# Side-chain swaps in a nanobody against a DNA alkylation repair enzyme

The target was a DNA alkylation repair enzyme from Lactobacillaceae: MLLNLKELNWSKSDYEKFLTELESMSDPKYRERAVKIIVTAYPVIGISMSELRAIGKEISQGNPKEFLSIVGTENYEVVIIQAYVISNMKLTLTEFTSYCDEYLSKSNSWATCDMVIHFKQVLKYRDEFLNTIKSYLNSDNPWLQRSGLVFLLKFYNTAGYTDEILELATSIKSDEYYVQMGQAWLYAVIFPHDQERIYQIIAKEPQSKLAKLTVRKIKSLRHTNDDEKECLTAIIKK

Our starting nanobody, numbered sequentially along its chain, was this: QVQLQESGGGLVQPGGSLRLSCAASGTIDHFSELGWYRQAPGKERELVASIDFFEEEDYAESVEGRFTISRDNVKNTLYLQMNSLKPEDTAMYYCRDSFYDSWGQGTQVTVSS

Modelled complex:
Amino acid sequence: MLLNLKELNWSKSDYEKFLTELESMSDPKYRERAVKIIVTAYPVIGISMSELRAIGKEISQGNPKEFLSIVGTENYEVVIIQAYVISNMKLTLTEFTSYCDEYLSKSNSWATCDMVIHFKQVLKYRDEFLNTIKSYLNSDNPWLQRSGLVFLLKFYNTAGYTDEILELATSIKSDEYYVQMGQAWLYAVIFPHDQERIYQIIAKEPQSKLAKLTVRKIKSLRHTNDDEKECLTAIIKK
Amino acid sequence: QVQLQESGGGLVQPGGSLRLSCAASGTIDHFSELGWYRQAPGKERELVASIDFFEEEDYAESVEGRFTISRDNVKNTLYLQMNSLKPEDTAMYYCRDSFYDSWGQGTQVTVSS
């Protein structure tokens, strides 16, 4: 990167030069694979996640609010960089919520949704931000629904919230694959802490796609033993 | 489906280093965590290290600070750099794709004086 990102005031000219430099960072072999995995309507340049993380961190050390006021949707990578910038900022609840809403309005892929795992600001505002998460879960937009589930599984998987997040997750009735995978992922991270409730949830509709996805995801966990795998398999075969 | 092939194992003295490689062929899913597992004789397989799509790393407590997982997205290859090796690191090391539950054949690491 030839630009000194910390020094930019993010004029329109600065942003256009930034977009040009991002294009020069393309790796065509990585782009070819990334396009198959990410599945987004945005153009993909083909820049690694570690490079995007470093760019976002450097921007956050300069004038991040000016960047956030001008960043668009010209390609997938600028949307990811926007999330990394947000994740490195110290923000009030109001500022954080506003930046989350704007960022998620651009999300059109599992990869952009799941960037919220980096928004550690939630830990400071857990009780208050839960209302915003509930609004995402109640949206007609499956990418907002998924993002809400990812916030819950990342930041609310604690003893004080388990009952509430399970109630929220089980209330979602969606045929969307990435929403169902978000539900399955949430159930999977709870499984080590509350196996009996997860067994009960699976057993309610053991032939459903969601139950089968949940079992597959739990079996993939590094701590799931052979007895647990056999029990899970037996439940969905009934 | 993904096929995995490990290499780089061997015999090393305590305190030595080895670098394991895992070549991946076929399709890797966006939900795949790639990881290194190990199994000593008579014991269960255990996680050593994993890396996800966002290149976020996770390590077993017993190896943290000594081992480093990495991924070359161009070559589609997973690596494990093992430093400060101890006799208890002796095991067969396996590469795994979590989404497909696919395993390589394994590569032996033996740490003995």
């Amino acid at each position: 990167m030839l630009l000194n990102l910390k020094e930019l005031n993010w004029s329109k000219s600065d942003y256009e030069k930034f977009l040009t430099e991002l294009e020069s960072m393309s790796d065509p072999k990585y782009r070819e694979r990334a396009v198959k995995i990410i599945v987004t309507a945005y153009p993909v340049i083909g820049i690694s996640m570690s490079e995007l993380r470093a760019i976002g961190k450097e921007i956050s050390q300069g004038n991040p609010k000016e960047f956030l006021s001008i960043v668009g949707t010209e390609n997938y990578e600028v949307v990811i960089i926007q999330a990394y910038v947000i994740s490195n900022m110290k923000l009030t609840l109001t500022e954080f919520t506003s930046y989350c809403d704007e960022y998620l309005s651009k999300s059109n892929s599992w990869a952009t949704c799941d960037m919220v795992i980096h928004f550690k600001q939630v830990l400071k505002y857990r009780d208050e931000f839960l209302n915003t998460i509930k609004s995402y879960l109640n949206s007609d937009n499956p990418w907002l629904q998924r993002s809400g589930l990812v916030f819950l599984l990342k930041f609310y998987n604690t003893a004080g919230y388990t009952d509430e997040i399970l109630e929220l997750a089980t209330s979602i009735k969606s045929d969307e694959y990435y929403v169902q995978m978000g539900q399955a992922w949430l159930y999977a991270v709870i499984f080590p802490h509350d196996q009996e409730r997860i067994y009960q949830i699976i057993a309610k509709e053991p032939q459903s796609k969601l139950a089968k996805l949940t079992v597959r995801k739990i079996k993939s966990l590094r701590h799931t033993n052979d007895d647990e795998k056999e029990c899970l398999t037996a439940i969905i075969k009934k | 489906q993904v096929q995995l092939q490990e290499s780089g194992g061997g015999l090393v003295q305590p305190g030595g280093s080895l670098r394991l490689s895992c070549a991946a062929s076929g399709t890797i899913d966006h939900f795949s965590e790639l990881g290194w597992y190990r199994q000593a004789p008579g014991k269960e397989r255990e996680l050593v290290a994993s890396i996800d799509f966002f290149e976020e790393e996770d390590y077993a407590e017993s190896v943290e600070g000594r081992f480093t997982i990495s991924r070359d997205n161009v070559k589609n290859t997973l690596y494990l750099q093992m430093n400060s090796l101890k006799p208890e690191d002796t095991a067969m090391y396996y590469c795994r794709d979590s989404f497909y539950d696919s395993w390589g054949q394994g590569t032996q690491v033996t740490v003995s004086s």

The structures and binding effects here are all model predictions, and experiments might tell a different story.

## The CDR2 loop and its neighbours

The first mutant carried E55H, replacing a CDR2 glutamate that lay against the target's Met49 and hydrogen-bonded to its Ser50. Predicted binding was reduced relative to the starting design. The mutant could not be placed reliably on the target, so we can only infer that histidine was a poor substitute for the carboxylate as a hydrogen-bond partner.

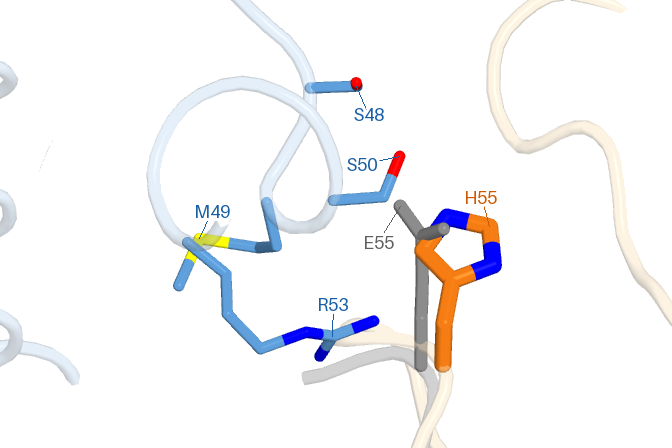
E55H is overlaid on the earlier pose beside target Met49, Ser50 and Arg53, with the old side chain gray, the new one orange and the target's residues blue. Dashes in these pictures mark polar contacts in a single prediction; a bond that most other predictions lack is treated as absent in the text.

In CDR1, H30M exchanged a histidine that rested on the target's Trp110 and Tyr178. Predicted binding was essentially unchanged, and the starting design remained the current lead. Methionine kept both partners and also reached target Met181, while the nanobody's Phe31 lost touch with target Arg146. Perhaps the gain and the loss cancelled out.

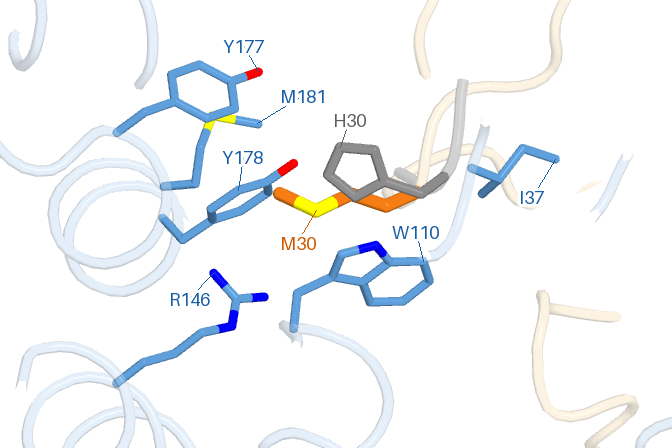
H30M is shown with target Trp110, Arg146, Tyr178 and Met181.

Over in CDR3, R96L removed an arginine that hydrogen-bonded to the backbone of target Ser220. This swap was predicted to diminish binding. No dependable pose emerged, but a leucine side chain cannot donate a hydrogen bond, which offers a plausible reason.

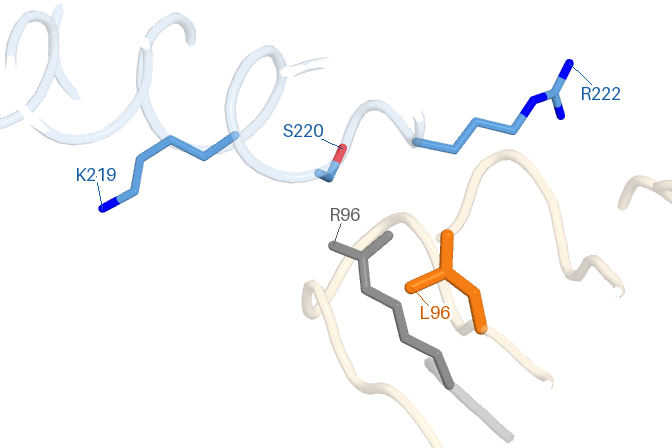
R96L appears beside target Lys219, Ser220 and Arg222.

Back in CDR2, F54N changed a phenylalanine whose ring sat among the target's Met49, Trp110, Ala111, Asp114, Met115 and Ile117, and whose backbone hydrogen-bonded to target Arg53. Predicted binding was reduced, and the mutant's placement was uncertain. That pocket is largely hydrophobic, and a small polar amide would probably leave much of it empty.

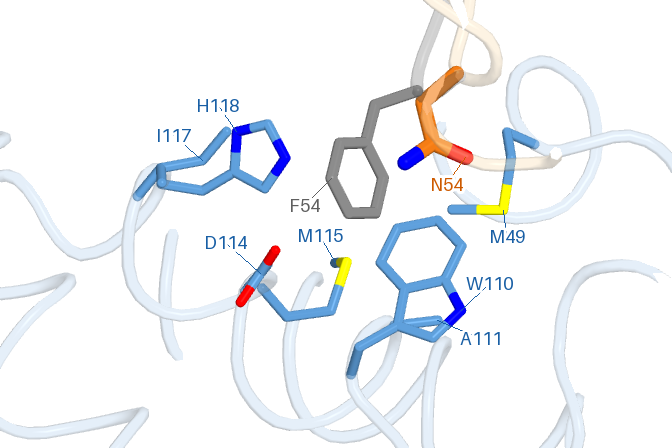
F54N is overlaid on the earlier pose among target Met49, Trp110, Met115 and Ile117.

The double mutant E56L/F99M altered two loops. In CDR2, Glu56 had formed a salt bridge with target Arg53 and touched target His118, while CDR3's Phe99 had leaned on target Arg216. Together the swaps were predicted to diminish binding, and they left no trustworthy complex to inspect. Losing the charge pair, the aromatic ring or both may have been responsible.

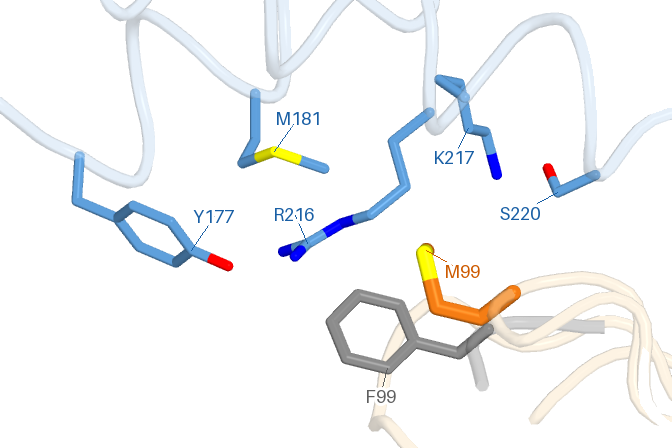
The F99M swap is shown near target Tyr177, Met181, Arg216 and Ser220.

## CDR1 and the surface around target Trp110

Still on the starting design, I28R put arginine in place of a CDR1 isoleucine that only grazed target Ile37. Predicted binding was improved, and this mutant became the current lead. The contacts did not explain why. Arg28 sat near the target's Arg33, where like charges should repel. Meanwhile the nanobody's His30 lost its contacts with target Trp110 and Tyr178, and its Phe31 lost target Arg146.

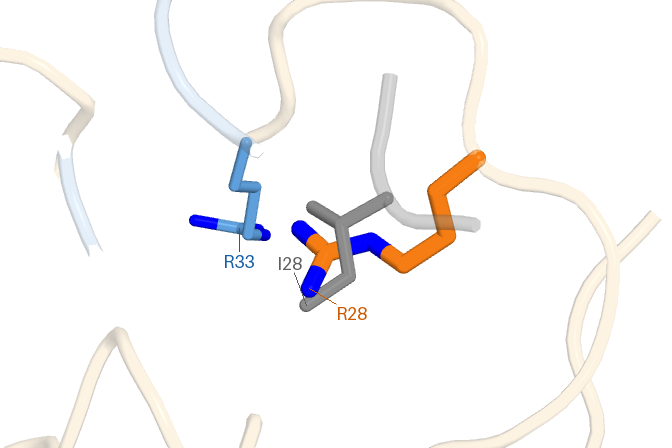
I28R is drawn with target Arg33.

With Arg28 carried forward, F54Y added a hydroxyl to the CDR2 ring, which in the current lead contacted target Met49, Asp114, Met115 and Ile117. That one extra oxygen was predicted to diminish binding sharply, and no reliable pose was found. A buried hydroxyl needs both room and a hydrogen-bond partner, and this pocket may have been unable to supply them. Taken with the asparagine result, this suggested a site that suited a large side chain with no polar group.

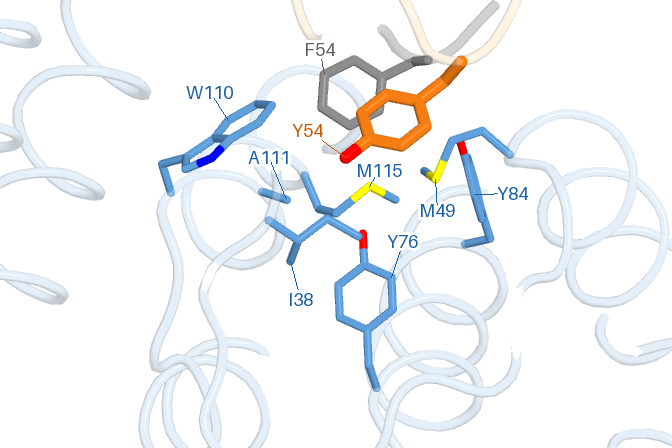
F54Y is overlaid on the earlier pose among target Met49, Tyr76, Tyr84, Trp110 and Met115.

Next, F31P brought proline into CDR1, replacing a phenylalanine that lay against target Trp110. Predicted binding was greatly improved, making I28R/F31P the current lead. Proline kept that contact and added target Ile37. Elsewhere in the nanobody, His30 now touched and hydrogen-bonded to target Tyr177, and Asn73 gained a backbone hydrogen bond with target Arg33. Proline restricts the backbone, so it may have held the loop in a shape that fitted this surface.

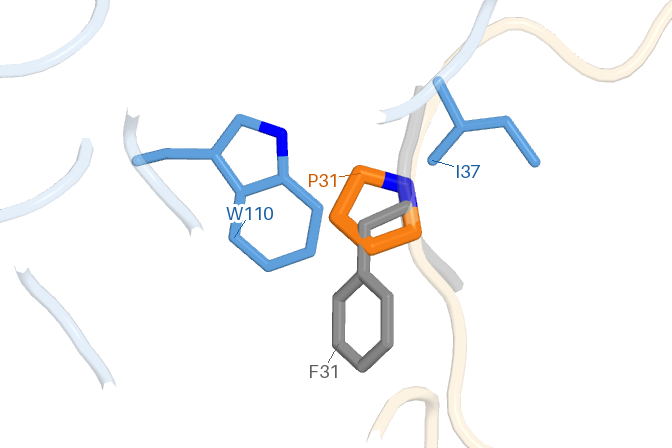
F31P is shown against target Ile37 and Trp110.

## The polar contacts at target Ser50, Arg53 and Arg222

On that background, E55R reversed the charge of the glutamate that touched target Met49 and Ser50, hydrogen-bonding to the former's backbone and to the serine. The swap was predicted to diminish binding severely, and the nanobody's position could not be established. Arginine's side chain donates hydrogen bonds where glutamate's accepts them. Since histidine had also fared poorly, the site seemed to favor a carboxylate, perhaps helped by the nearby positive charge of target Arg53.

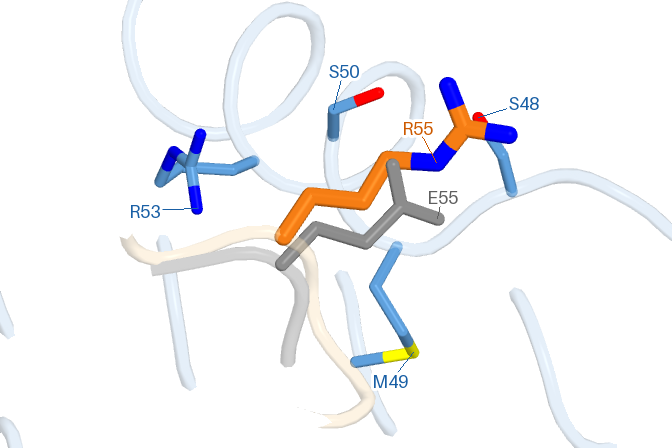
E55R is overlaid on the earlier pose beside target Ser48, Met49, Ser50 and Arg53.

The mutant E56D/D58W changed two acidic CDR2 residues. Glu56 had paired with target Arg53 and rested on target His118, and Asp58 had formed a salt bridge with target Arg222. The combination was predicted to boost binding, so both swaps joined the current lead.

The shorter Asp56 kept its salt bridge and hydrogen-bonded to target His118. Trp58 lay against target Arg222, which lost its salt bridges to both Asp58 and Glu33 of the nanobody. In CDR3, Phe99 gained a backbone hydrogen bond with target Arg216. Aspartate may have positioned its charge more neatly, and tryptophan's broad ring is generally a good partner for arginine, but we cannot credit either swap alone.

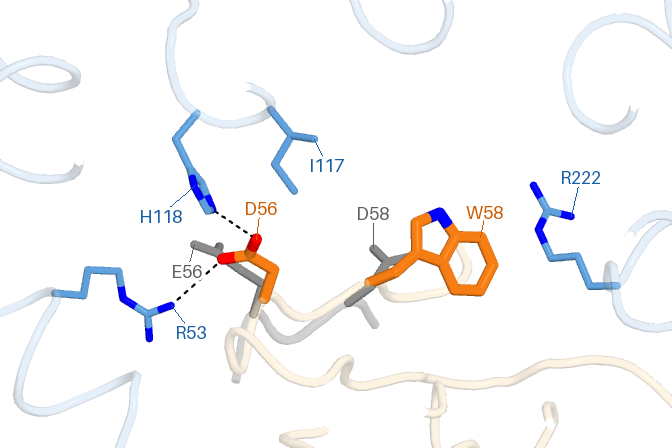
E56D/D58W is drawn with target Arg53, Ile117, His118 and Arg222.

## The hydrophobic centre and its rim

The swap F53M replaced a CDR2 phenylalanine nestled against the target's Ile37, Ile38, Met49 and Trp110. Predicted binding was greatly reduced. The nanobody adopted a different pose, in which Met53 met target Trp185 instead. Methionine is hydrophobic too, so the original arrangement probably depended on the flat, rigid shape of the ring.

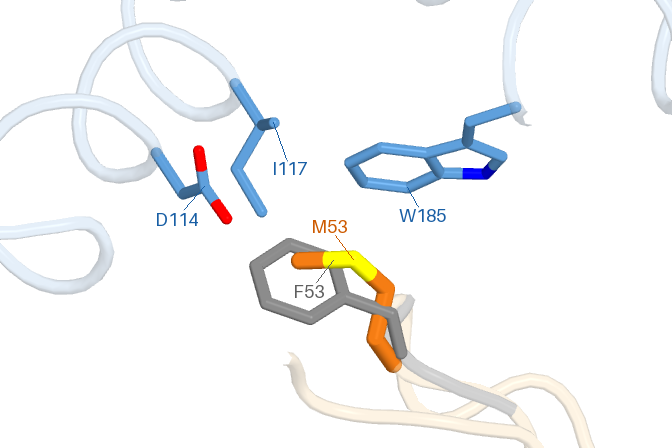
F53M is shown with target Asp114, Ile117 and Trp185.

In CDR3, S98E introduced a glutamate where serine had only brushed target Ser220. The result was a large drop in predicted binding. The pose shifted, although Glu98 still made little contact with that residue. The added bulk or charge might have disturbed the loop, but the contacts gave no clear answer.

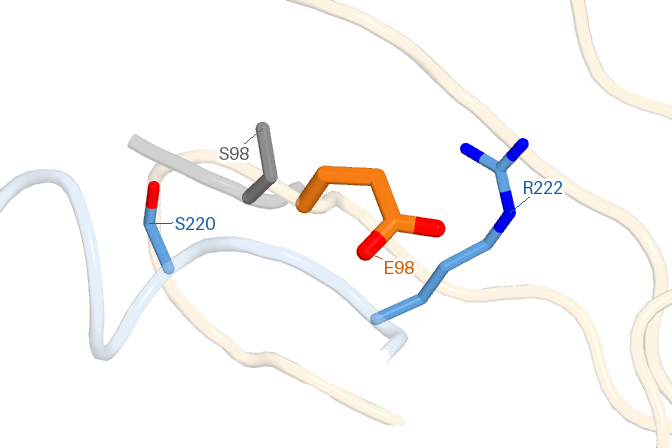
S98E appears near target Ser220 and Arg222.

With F54M/F99N, two of the nanobody's rings were exchanged at once. Phe54 had occupied the pocket around target Met49, Trp110 and Met115, and Phe99 had met target Arg216 through packing and a backbone hydrogen bond. The pair was predicted to diminish binding strongly, and the modelled complex was unreliable. Flexible methionine may have filled the pocket less well than a ring, though the asparagine could equally have been at fault.

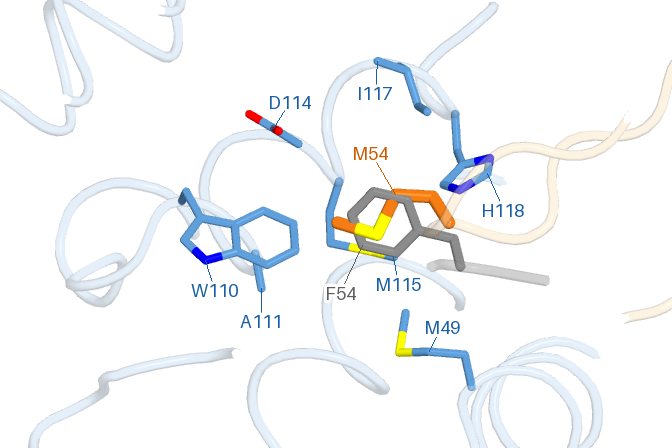
The F54M swap is shown among target Met49, Trp110, Met115, Ile117 and His118.

The mutant D56M/W58Q replaced the aspartate that linked target Arg53 and His118, along with the tryptophan resting on target Arg222. Predicted binding fell steeply, and no convincing pose remained. Both mutants that removed the acid at nanobody position 56 had lost ground, which hinted that its salt bridge mattered, but each had carried a second swap.

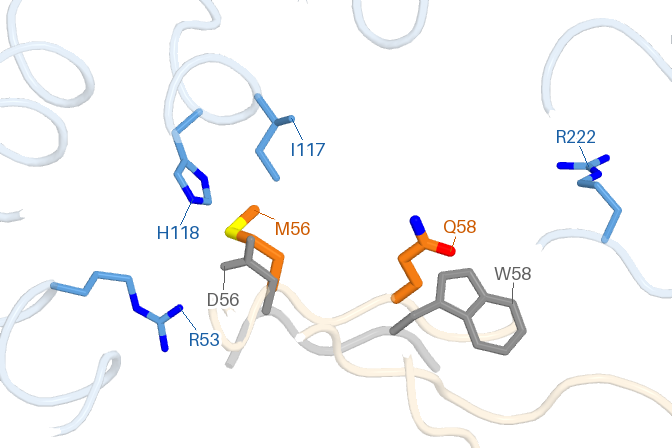
D56M/W58Q is drawn beside target Arg53, His118 and Arg222.

## The interface as a whole

The best design overall carried I28R/F31P/E56D/D58W. Its predicted binding was greatly improved over the start, and its interface was modelled with confidence.

Its sequence was this: QVQLQESGGGLVQPGGSLRLSCAASGTRDHPSELGWYRQAPGKERELVASIDFFEDEWYAESVEGRFTISRDNVKNTLYLQMNSLKPEDTAMYYCRDSFYDSWGQGTQVTVSS

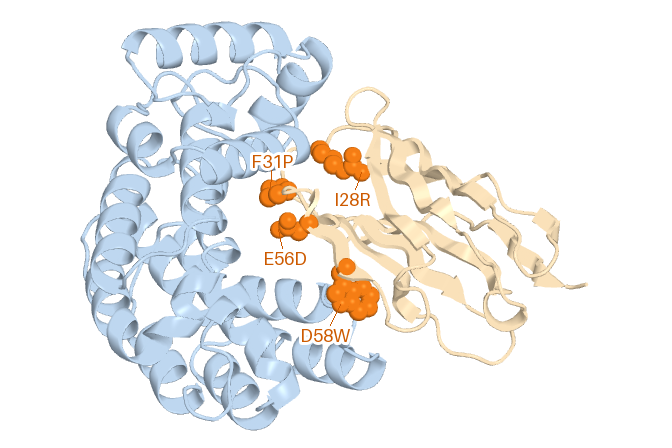
The whole final complex is shown with the target pale blue, the nanobody pale orange and the side chains that differ from the start as orange spheres.

So what did this target want from a binder? At the centre, the predictions favored phenylalanines at nanobody positions 53 and 54, against the hydrophobic surface around target Met49 and Trp110. Beside them they favored two acids, Glu55 for hydrogen bonds around target Ser50 and Asp56 for target Arg53 and His118. The evidence for Asp56 was shared with Trp58, which covered target Arg222.

In CDR1, the predictions favored a compact proline at 31 and, for unclear reasons, arginine at 28. In CDR3, they favored keeping the hydrogen-bond donor Arg96 and the small Ser98, and possibly Phe99, which was never changed alone. They argued against polar side chains at nanobody position 54, methionine at 53, histidine or arginine at 55, leucine at 96 and glutamate at 98, and more tentatively against giving up the negative charge at 56.